# A nanobody interface on ClpS

An arginine on a helix marks this site on ClpS, the ATP-dependent Clp protease adapter protein of Acidipropionibacterium jensenii. Tyrosines and small hydrophobic residues lie around it, with a loop to one side. The binder was a nanobody (VHH). Every structure and effect described here came from a predictive model, and no binding was measured.

Target sequence: MSQPVDGPQAAEVLVGPRCSLPAGEPTAQRLEQHEPEWTTVVWDDPINLMSYVSRVFATYFGYPRPKAHELMIQVHNEGSAVVATGSREEMETAVSGMHSYGLWATLGRVGR

Starting nanobody: QVQLAETGGGLVQPGGARTLSCAASESVSRFLLIGWYRQAPGKPRELVAEIFRNGGIEYGDSLKGRFTISRDNAANTVNLQMNNLAPEDTALYYCNAILRRGGRVNEYWGQGTQVTVSS

Structure prediction before any mutation:
């Protein structure tokens, strides 16, 4: 596991290690440092084979085959899929990775 | 049209090694994906290893570490080095490739080469 140091990491909407645990805070607000802010979105391209797209997801992201297949099905059926989330730099790298495999991909924001 | 020819199969003793080679009628650097699958009798075909045009490599779930795939542009082959072979590696090994040609992406299979590991 990473040390708490060089690159801060986010957790989801609620729950996980918290900066503020006690009920002593005057407001109920908490800062969640590790919330993902960015996504890699892959778009359907009718030229590419579905089996090729699935194999790219498994290879690049290291996903288990069922997850890679599920994401590919989503791209095919819904026209796009969020295939990864993370920091802006991580997701820009992932978009470039998808382009290097010949897939159509863009950078997005969580909740946008 | 696209021809894939496997060589290197045969009988191997347990613990042995073997290199399979797939020769292609197109330059191996042009395939979007080229690699190896295997099928043992009565079992589904499964991925052994594959290499993407950009150099990305994927191995079958239980095969990493014993098998190594490489692309040899000079010989125009894609090779599978298999080490420490066991009876469960007995199967028909197929070359598989995906090629983009004329706005279409198609998948191709070779005839297969048998690898038999004596028990």
């Amino acid at each position: 596991m990473s040390q708490p140091v060089d690159g801060p990491q986010a957790a989801e909407v609620l729950v996980g290690p918290r900066c503020s645990l006690p009920a002593g805070e005057p407001t109920a607000q908490r800062l969640e440092q590790h919330e993902p802010e960015w996504t890699t979105v892959v778009w359907d391209d009718p030229i590419n084979l579905m089996s090729y797209v699935s194999r790219v997801f498994a290879t690049y992201f290291g996903y288990p085959r069922p997850k890679a297949h599920e994401l590919m099905i989503q791209v095919h059926n819904e026209g796009s899929a969020v295939v990864a989330t993370g920091s802006r730099e991580e997701m820009e790298t992932a978009v470039s990775g998808m382009h290097s495999y010949g897939l159509w991909a863009t950078l997005g924001r969580v909740g946008r | 049209q696209v021809q894939l020819a496997e060589t290197g199969g045969g009988l191997v003793q347990p613990g042995g090694a073997r290199t399979l080679s797939c020769a292609a009628s197109e330059s191996v650097s042009r395939f979007l994906l080229i690699g190896w699958y295997r099928q043992a009798p009565g079992k589904p075909r499964e991925l052994v290893a594959e290499i993407f045009r950009n150099g990305g490599i994927e191995y079958g779930d239980s095969l990493k570490g014993r098998f190594t795939i490489s692309r040899d542009n000079a010989a125009n082959t894609v090779n599978l080095q298999m080490n420490n072979l066991a009876p469960e590696d007995t199967a028909l090994y197929y070359c598989n490739a995906i090629l983009r040609r004329g706005g279409r992406v198609n998948e191709y299979w070779g005839q297969g080469t048998q690898v038999t590991v004596s028990s």

Residues are numbered sequentially along each chain, without an antibody numbering scheme. In the starting model, the target's R55 formed salt bridges with the binder's E50 and E107, hydrogen-bonded to its N96 and lay against its Y37. The target's Y52 was covered by the binder's L32, L33, F52 and I98, while CDR3 reached the target's loop at I47 and L49.

Substitutions always refer to the binder. Each design was built on, and compared with, the best design so far, called the incumbent.

## Design 1: L33→E and F52→L

L33→E in CDR1 with F52→L in CDR2 was predicted to bind far worse. L33 had rested on the target's Y52 and R55, and F52 had spanned the target's Y52, R55, V56, T59 and Y101. The variant could not be placed with confidence. A charge in a hydrophobic contact or the loss of a broad ring could each be responsible, and the starting design remained the incumbent.

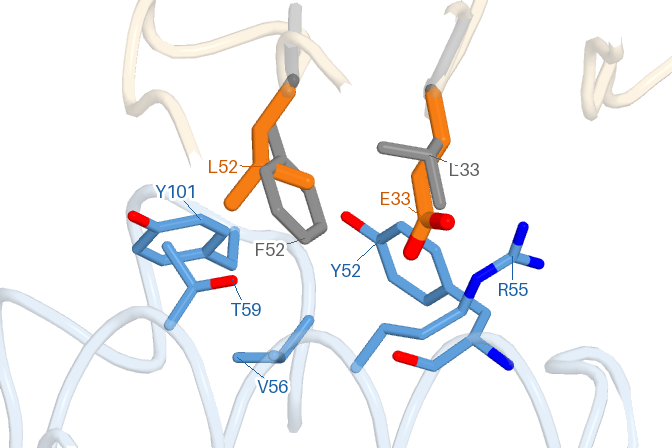
L33→E and F52→L are overlaid on the earlier pose, with old side chains in gray, new ones in orange and the target's Y52, R55, V56, T59 and Y101 in blue. The close-ups each come from a single predicted structure, whose polar contacts are dashed; a bond that most other predictions lack is treated as absent in the text.

## Design 2: F52→N

F52→N alone was strongly disfavored by the calculation and was dropped. Again no reliable binding geometry emerged. A short polar amide probably could not replace the flat, nonpolar face that phenylalanine had presented to the target's tyrosines and V56.

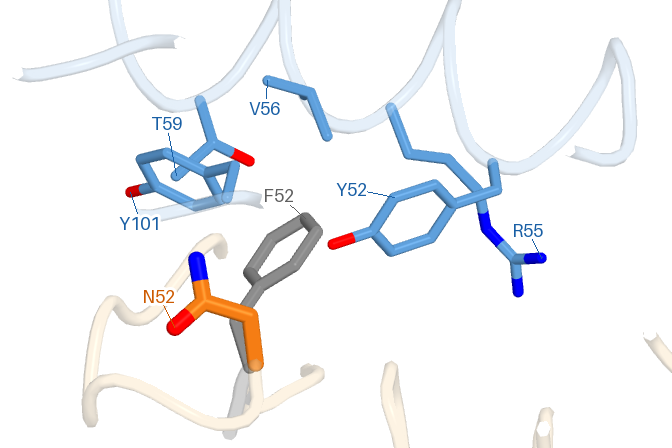
F52→N is overlaid on the earlier pose beside the target's Y52, R55, V56, T59 and Y101.

## Design 3: E58→N

E58→N in CDR2 left predicted binding about the same. Glutamate had leaned on the target's T59, and asparagine kept that contact while adding a hydrogen bond to it. Such a bond may merely replace one with water, which could explain the lack of gain. The incumbent kept E58.

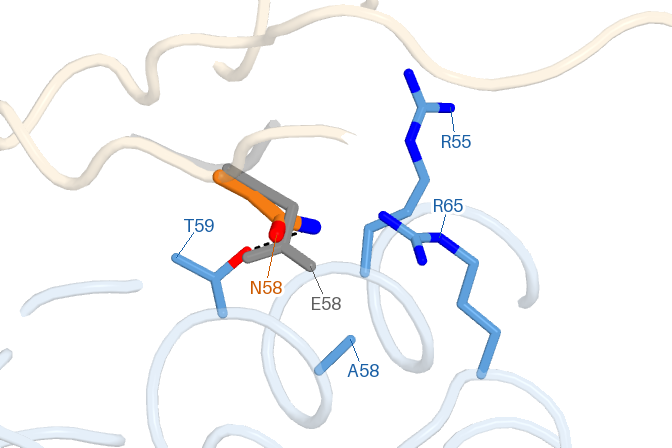
E58→N is shown with the target's R55, A58, T59 and R65.

## Design 4: G56→N

G56→N in CDR2 was predicted to bind worse and was not kept. Glycine had only grazed the target's T59 and Y101, whereas asparagine lay against Y101 and hydrogen-bonded to it. However, the nanobody shifted on the target, and the binder's E50 no longer packed against the target's R55. The loop may have needed glycine's small size or backbone freedom to seat well.

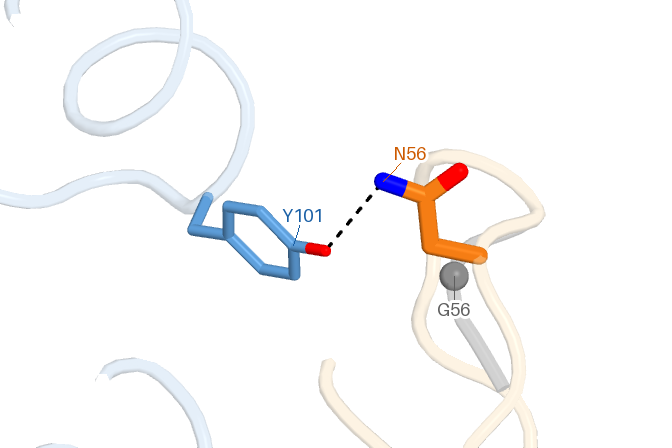
G56→N is shown next to the target's Y101.

## Design 5: L33→V

The calculation favored L33→V, and this design became the incumbent. Leucine had touched both Y52 and R55 of the target, while the shorter valine touched only Y52. The binder's E50 also lost its packing against the target's R55. These losses do not explain the gain, although a compact hydrophobic residue may have fitted the tyrosine with less crowding.

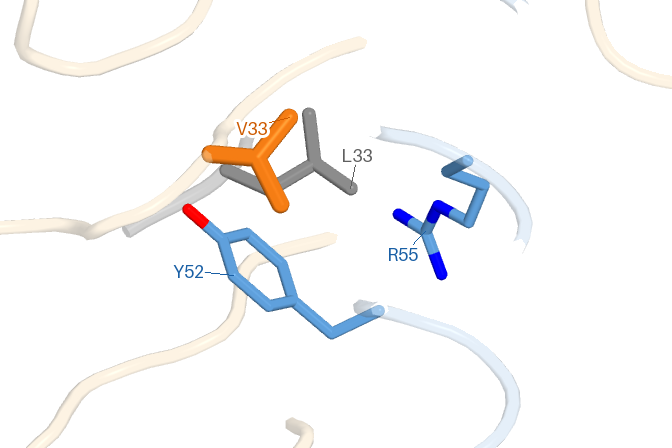
L33→V is shown with the target's Y52 and R55.

## Design 6: G103→L and V105→A

G103→L and V105→A, both in CDR3, were together predicted to bind better, and both were carried forward. Leucine settled against the target's I47, which glycine had scarcely reached. Alanine largely withdrew from the target's I47 and L49, where valine had packed. Hydrophobic contact thus moved along the loop, but the gain could not be assigned to either substitution.

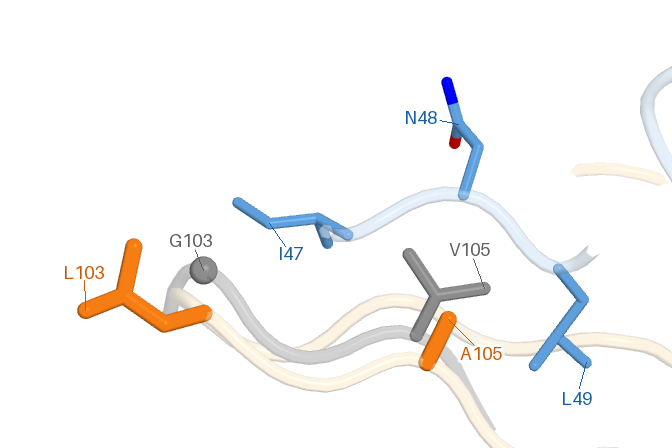
G103→L and V105→A are shown beside the target's I47, N48 and L49.

## Design 7: N54→L and G56→I

The CDR2 pair N54→L and G56→I was predicted to bind much worse, so neither was retained. N54 had hydrogen-bonded to the target's S100 and rested on both S100 and Y101; leucine kept only the packing on S100. Isoleucine pressed against the target's T59 and Y101, where glycine had made little contact. A salt bridge in the incumbent between the binder's E58 and the target's R65 also disappeared. The lost polar contacts, the bulk at position 56 or both may have caused the decline.

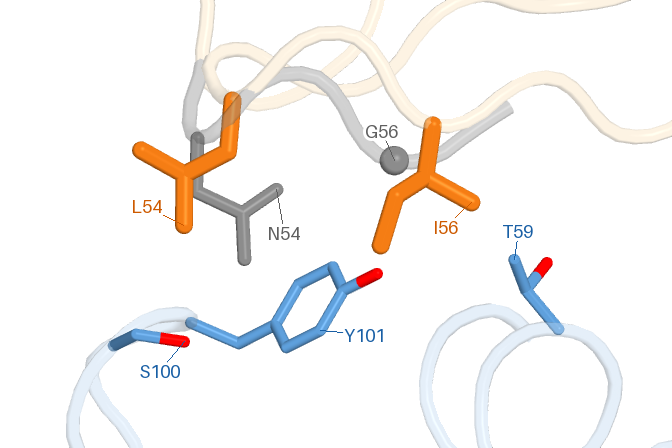
N54→L and G56→I are shown with the target's T59, S100 and Y101.

## Design 8: E58→R and L103→G

Combining E58→R with the reversion L103→G made little difference to the calculation, and the incumbent stood. Arginine lay along the target's A58 and T59, but replaced the salt bridge to the target's R65 with a nearby like charge. Glycine gave up most of the contact with the target's I47, while the binder's A105 gained a backbone-to-backbone hydrogen bond with that residue. Either the changes offset one another or neither mattered much.

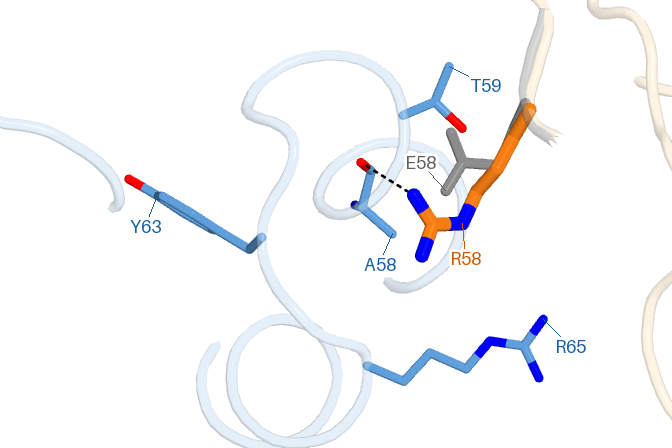
E58→R is shown among the target's A58, T59, Y63 and R65.

## Design 9: F52→M

F52→M was heavily disfavored by the calculation and was discarded. As with the leucine and asparagine variants, the model found no dependable pose. Methionine is hydrophobic and similar in size to phenylalanine, so hydrophobicity alone seemed insufficient. The patch between the target's Y52 and Y101 probably called for a rigid aromatic ring.

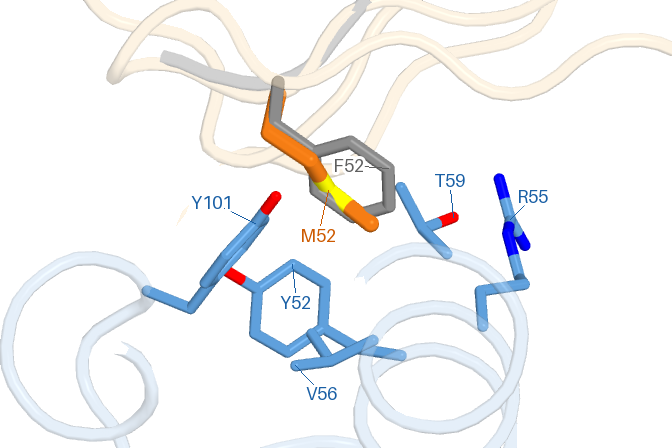
F52→M is overlaid on the earlier pose with the target's Y52, R55, V56, T59 and Y101.

## Design 10: L103→Y

L103→Y was predicted to bind about as well as the incumbent, which kept its leucine. Tyrosine made only marginal contact with the target's I47, where leucine had packed, and the binder's R100 gained a salt bridge to the target's D45. Together with design 8, this suggested that position 103 tolerated quite different side chains.

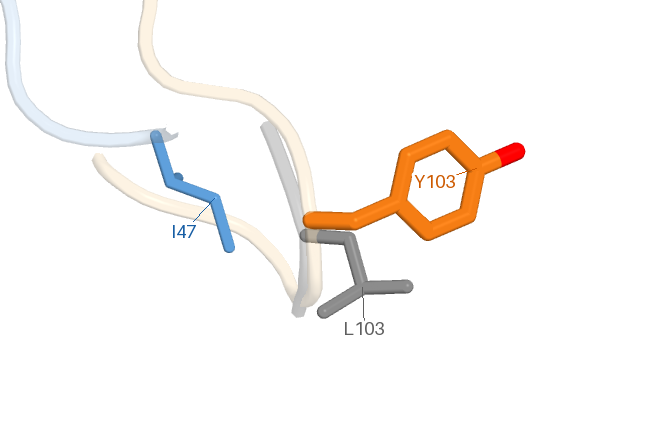
L103→Y is shown beside the target's I47.

## Design 11: I98→L

I98→L in CDR3 was predicted to bind far worse and was set aside. Both isomers sat against the target's L49 and Y52, so the contacts did not account for the drop. Isoleucine branches closer to the backbone than leucine, and that shape may have suited the space or steadied CDR3.

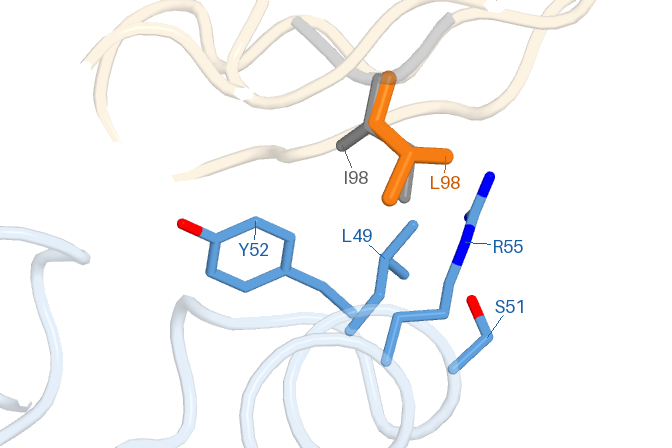
I98→L is shown with the target's L49, S51, Y52 and R55.

## Design 12: L32→F and N106→T

The calculation strongly disfavored L32→F in CDR1 combined with N106→T in CDR3, and the incumbent was unchanged. Phenylalanine rested on the target's Y52 as leucine had, and threonine, like asparagine, only brushed the target's L49. The contacts offered no explanation. Crowding by the larger ring or an altered CDR3 shape was possible, but neither substitution was tested alone.

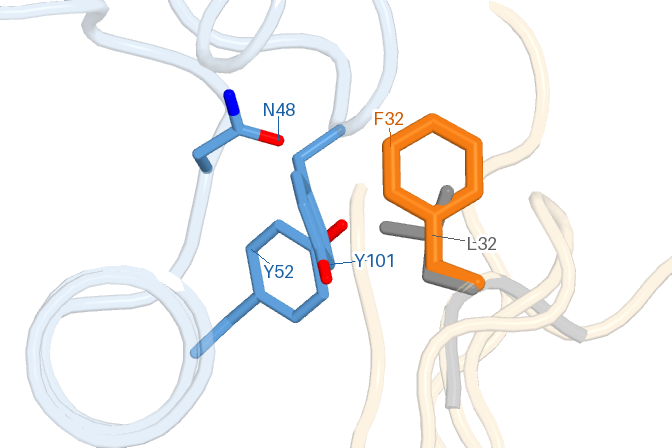
L32→F is shown near the target's N48, Y52 and Y101.

## Design 13: Y59→F and A105→F

Y59→F in CDR2 with A105→F in CDR3 was predicted to bind much worse, and the pair was dropped. The binder's residue 59 went from slight contact with the target's R65 to a backbone hydrogen bond with it. F105 reached across the target's I47, N48, L49 and Y52, where alanine had hardly made contact. The added contact may have reflected a ring too large for the space beside the target's loop.

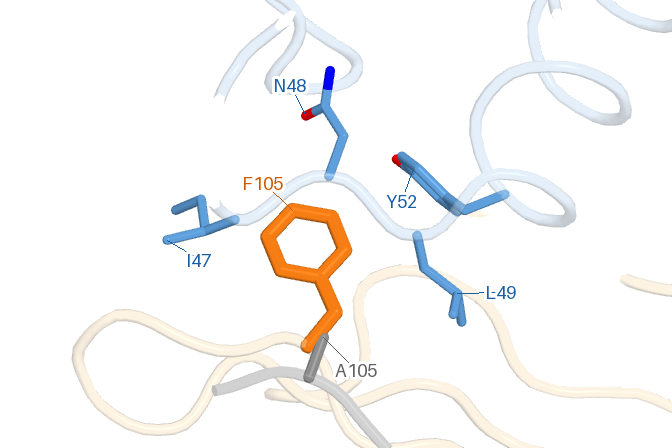
A105→F is shown against the target's I47, N48, L49 and Y52.

## Design 14: E58→G

E58→G was favored by the calculation and gave a new incumbent. Glutamate had packed on the target's T59 and paired with its R65, while glycine barely met either. Instead, the binder's E50 gained a salt bridge to R65, and the framework residue D61 came to rest against it. Removing the side chain may have made room for this arrangement, which would fit the absence of gain with asparagine or arginine.

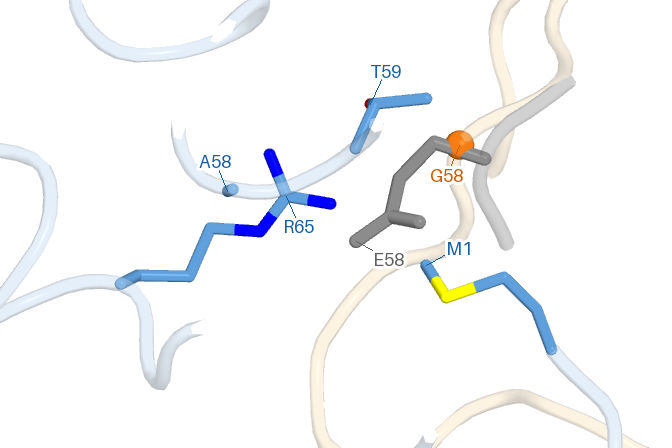
E58→G is shown with the target's M1, A58, T59 and R65.

## Design 15: E107→F

E107→F in CDR3 was predicted to bind far worse, so glutamate stayed. The salt bridge to the target's R55 was lost, as was the packing of the binder's Y37 on that arginine. Phenylalanine and the binder's A105 both gained contact with the target's L49. That hydrophobic contact apparently could not compensate for taking a charged partner away from R55.

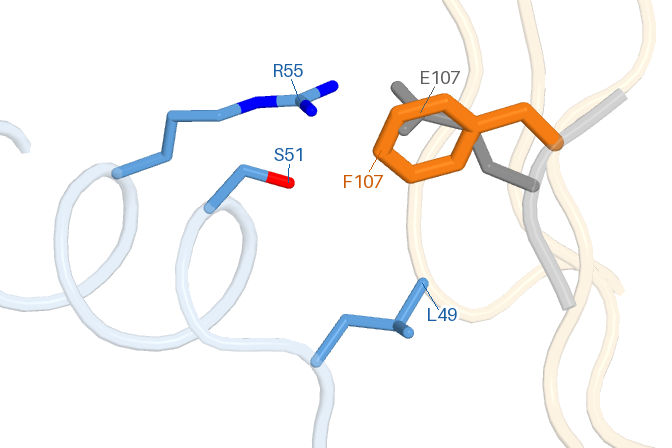
E107→F is shown near the target's L49, S51 and R55.

## Design 16: Y59→R

With Y59→R, predicted binding was essentially unchanged, and the substitution was not adopted. Both residues hydrogen-bonded to the target's R65 through their backbone, which needs no particular side chain. The binder's E50 lost its salt bridge to R65, and its D61 lost its packing there. The small effect cast doubt on whether those contacts alone explained the gain from E58→G.

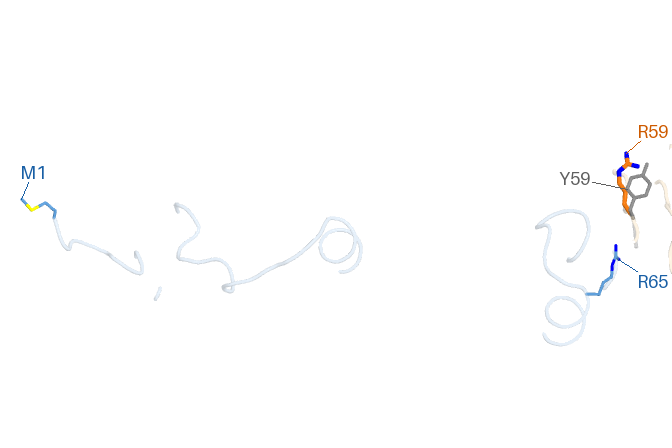
Y59→R is shown with the target's M1 and R65.

## Design 17: Y59→F

The calculation treated Y59→F alone as roughly neutral, and tyrosine was retained. The backbone hydrogen bond to the target's R65 persisted, so the hydroxyl appeared dispensable. This pointed to A105→F as the likely cause of the decline in design 13, although that design still carried E58.

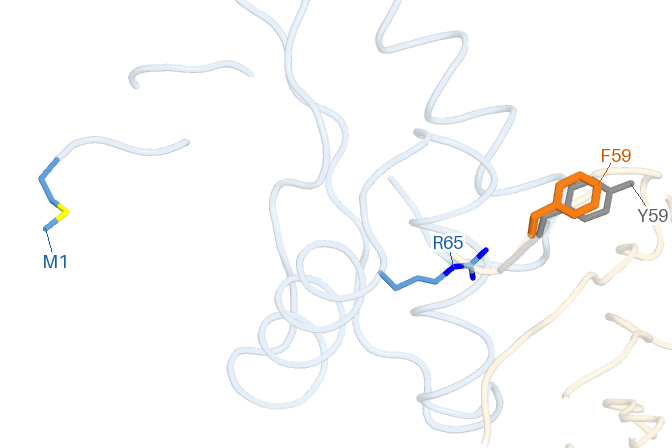
Y59→F is shown beside the target's M1 and R65.

## The final design

Design 14 was the best overall, carrying L33→V, E58→G, G103→L and V105→A. It was predicted to bind far better than the starting nanobody, and its interface was modelled with confidence.

Final nanobody: QVQLAETGGGLVQPGGARTLSCAASESVSRFLVIGWYRQAPGKPRELVAEIFRNGGIGYGDSLKGRFTISRDNAANTVNLQMNNLAPEDTALYYCNAILRRGLRANEYWGQGTQVTVSS

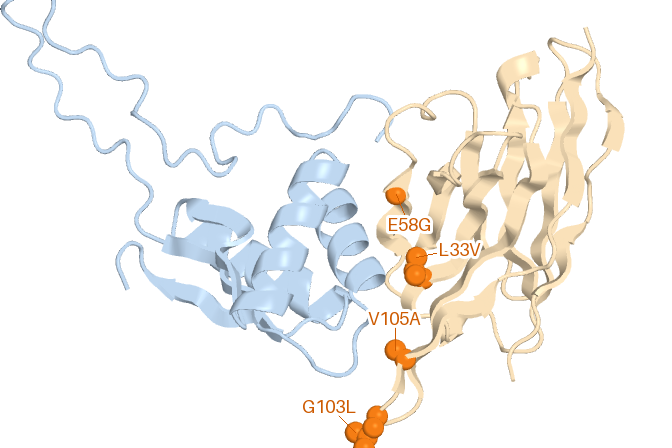
The final complex is shown with the target in pale blue, the binder in pale orange and the side chains that differ from the start as orange spheres.

## What the predictions favored on this target

The predictions favored an aromatic ring at binder position 52, spanning the target's Y52, R55, V56, T59 and Y101. Every design lacking that phenylalanine lost a reliable pose. Around the target's Y52 and L49, they favored closely fitted aliphatic residues: valine over leucine at binder position 33 and isoleucine over leucine at 98, alongside the original L32.

The target's R55 was best served by acidic and polar partners. In the final model, the binder's E50 and E107 formed salt bridges with it, and its Y37 and N96 supplied hydrogen bonds; of these, only E107 was tested directly. The binder's N54 hydrogen-bonded to the target's S100, while the target's R65 met the binder's E50, D61 and the backbone of Y59.

Glycine was preferred at binder positions 56 and 58, and a small residue appeared to suit 105, whereas 59 and 103 were tolerant. The predictions argued against replacing F52, removing the charge at E107 or adding bulk at 56 and probably 105. Extra contacts alone were a poor guide, since every favored design shortened a side chain.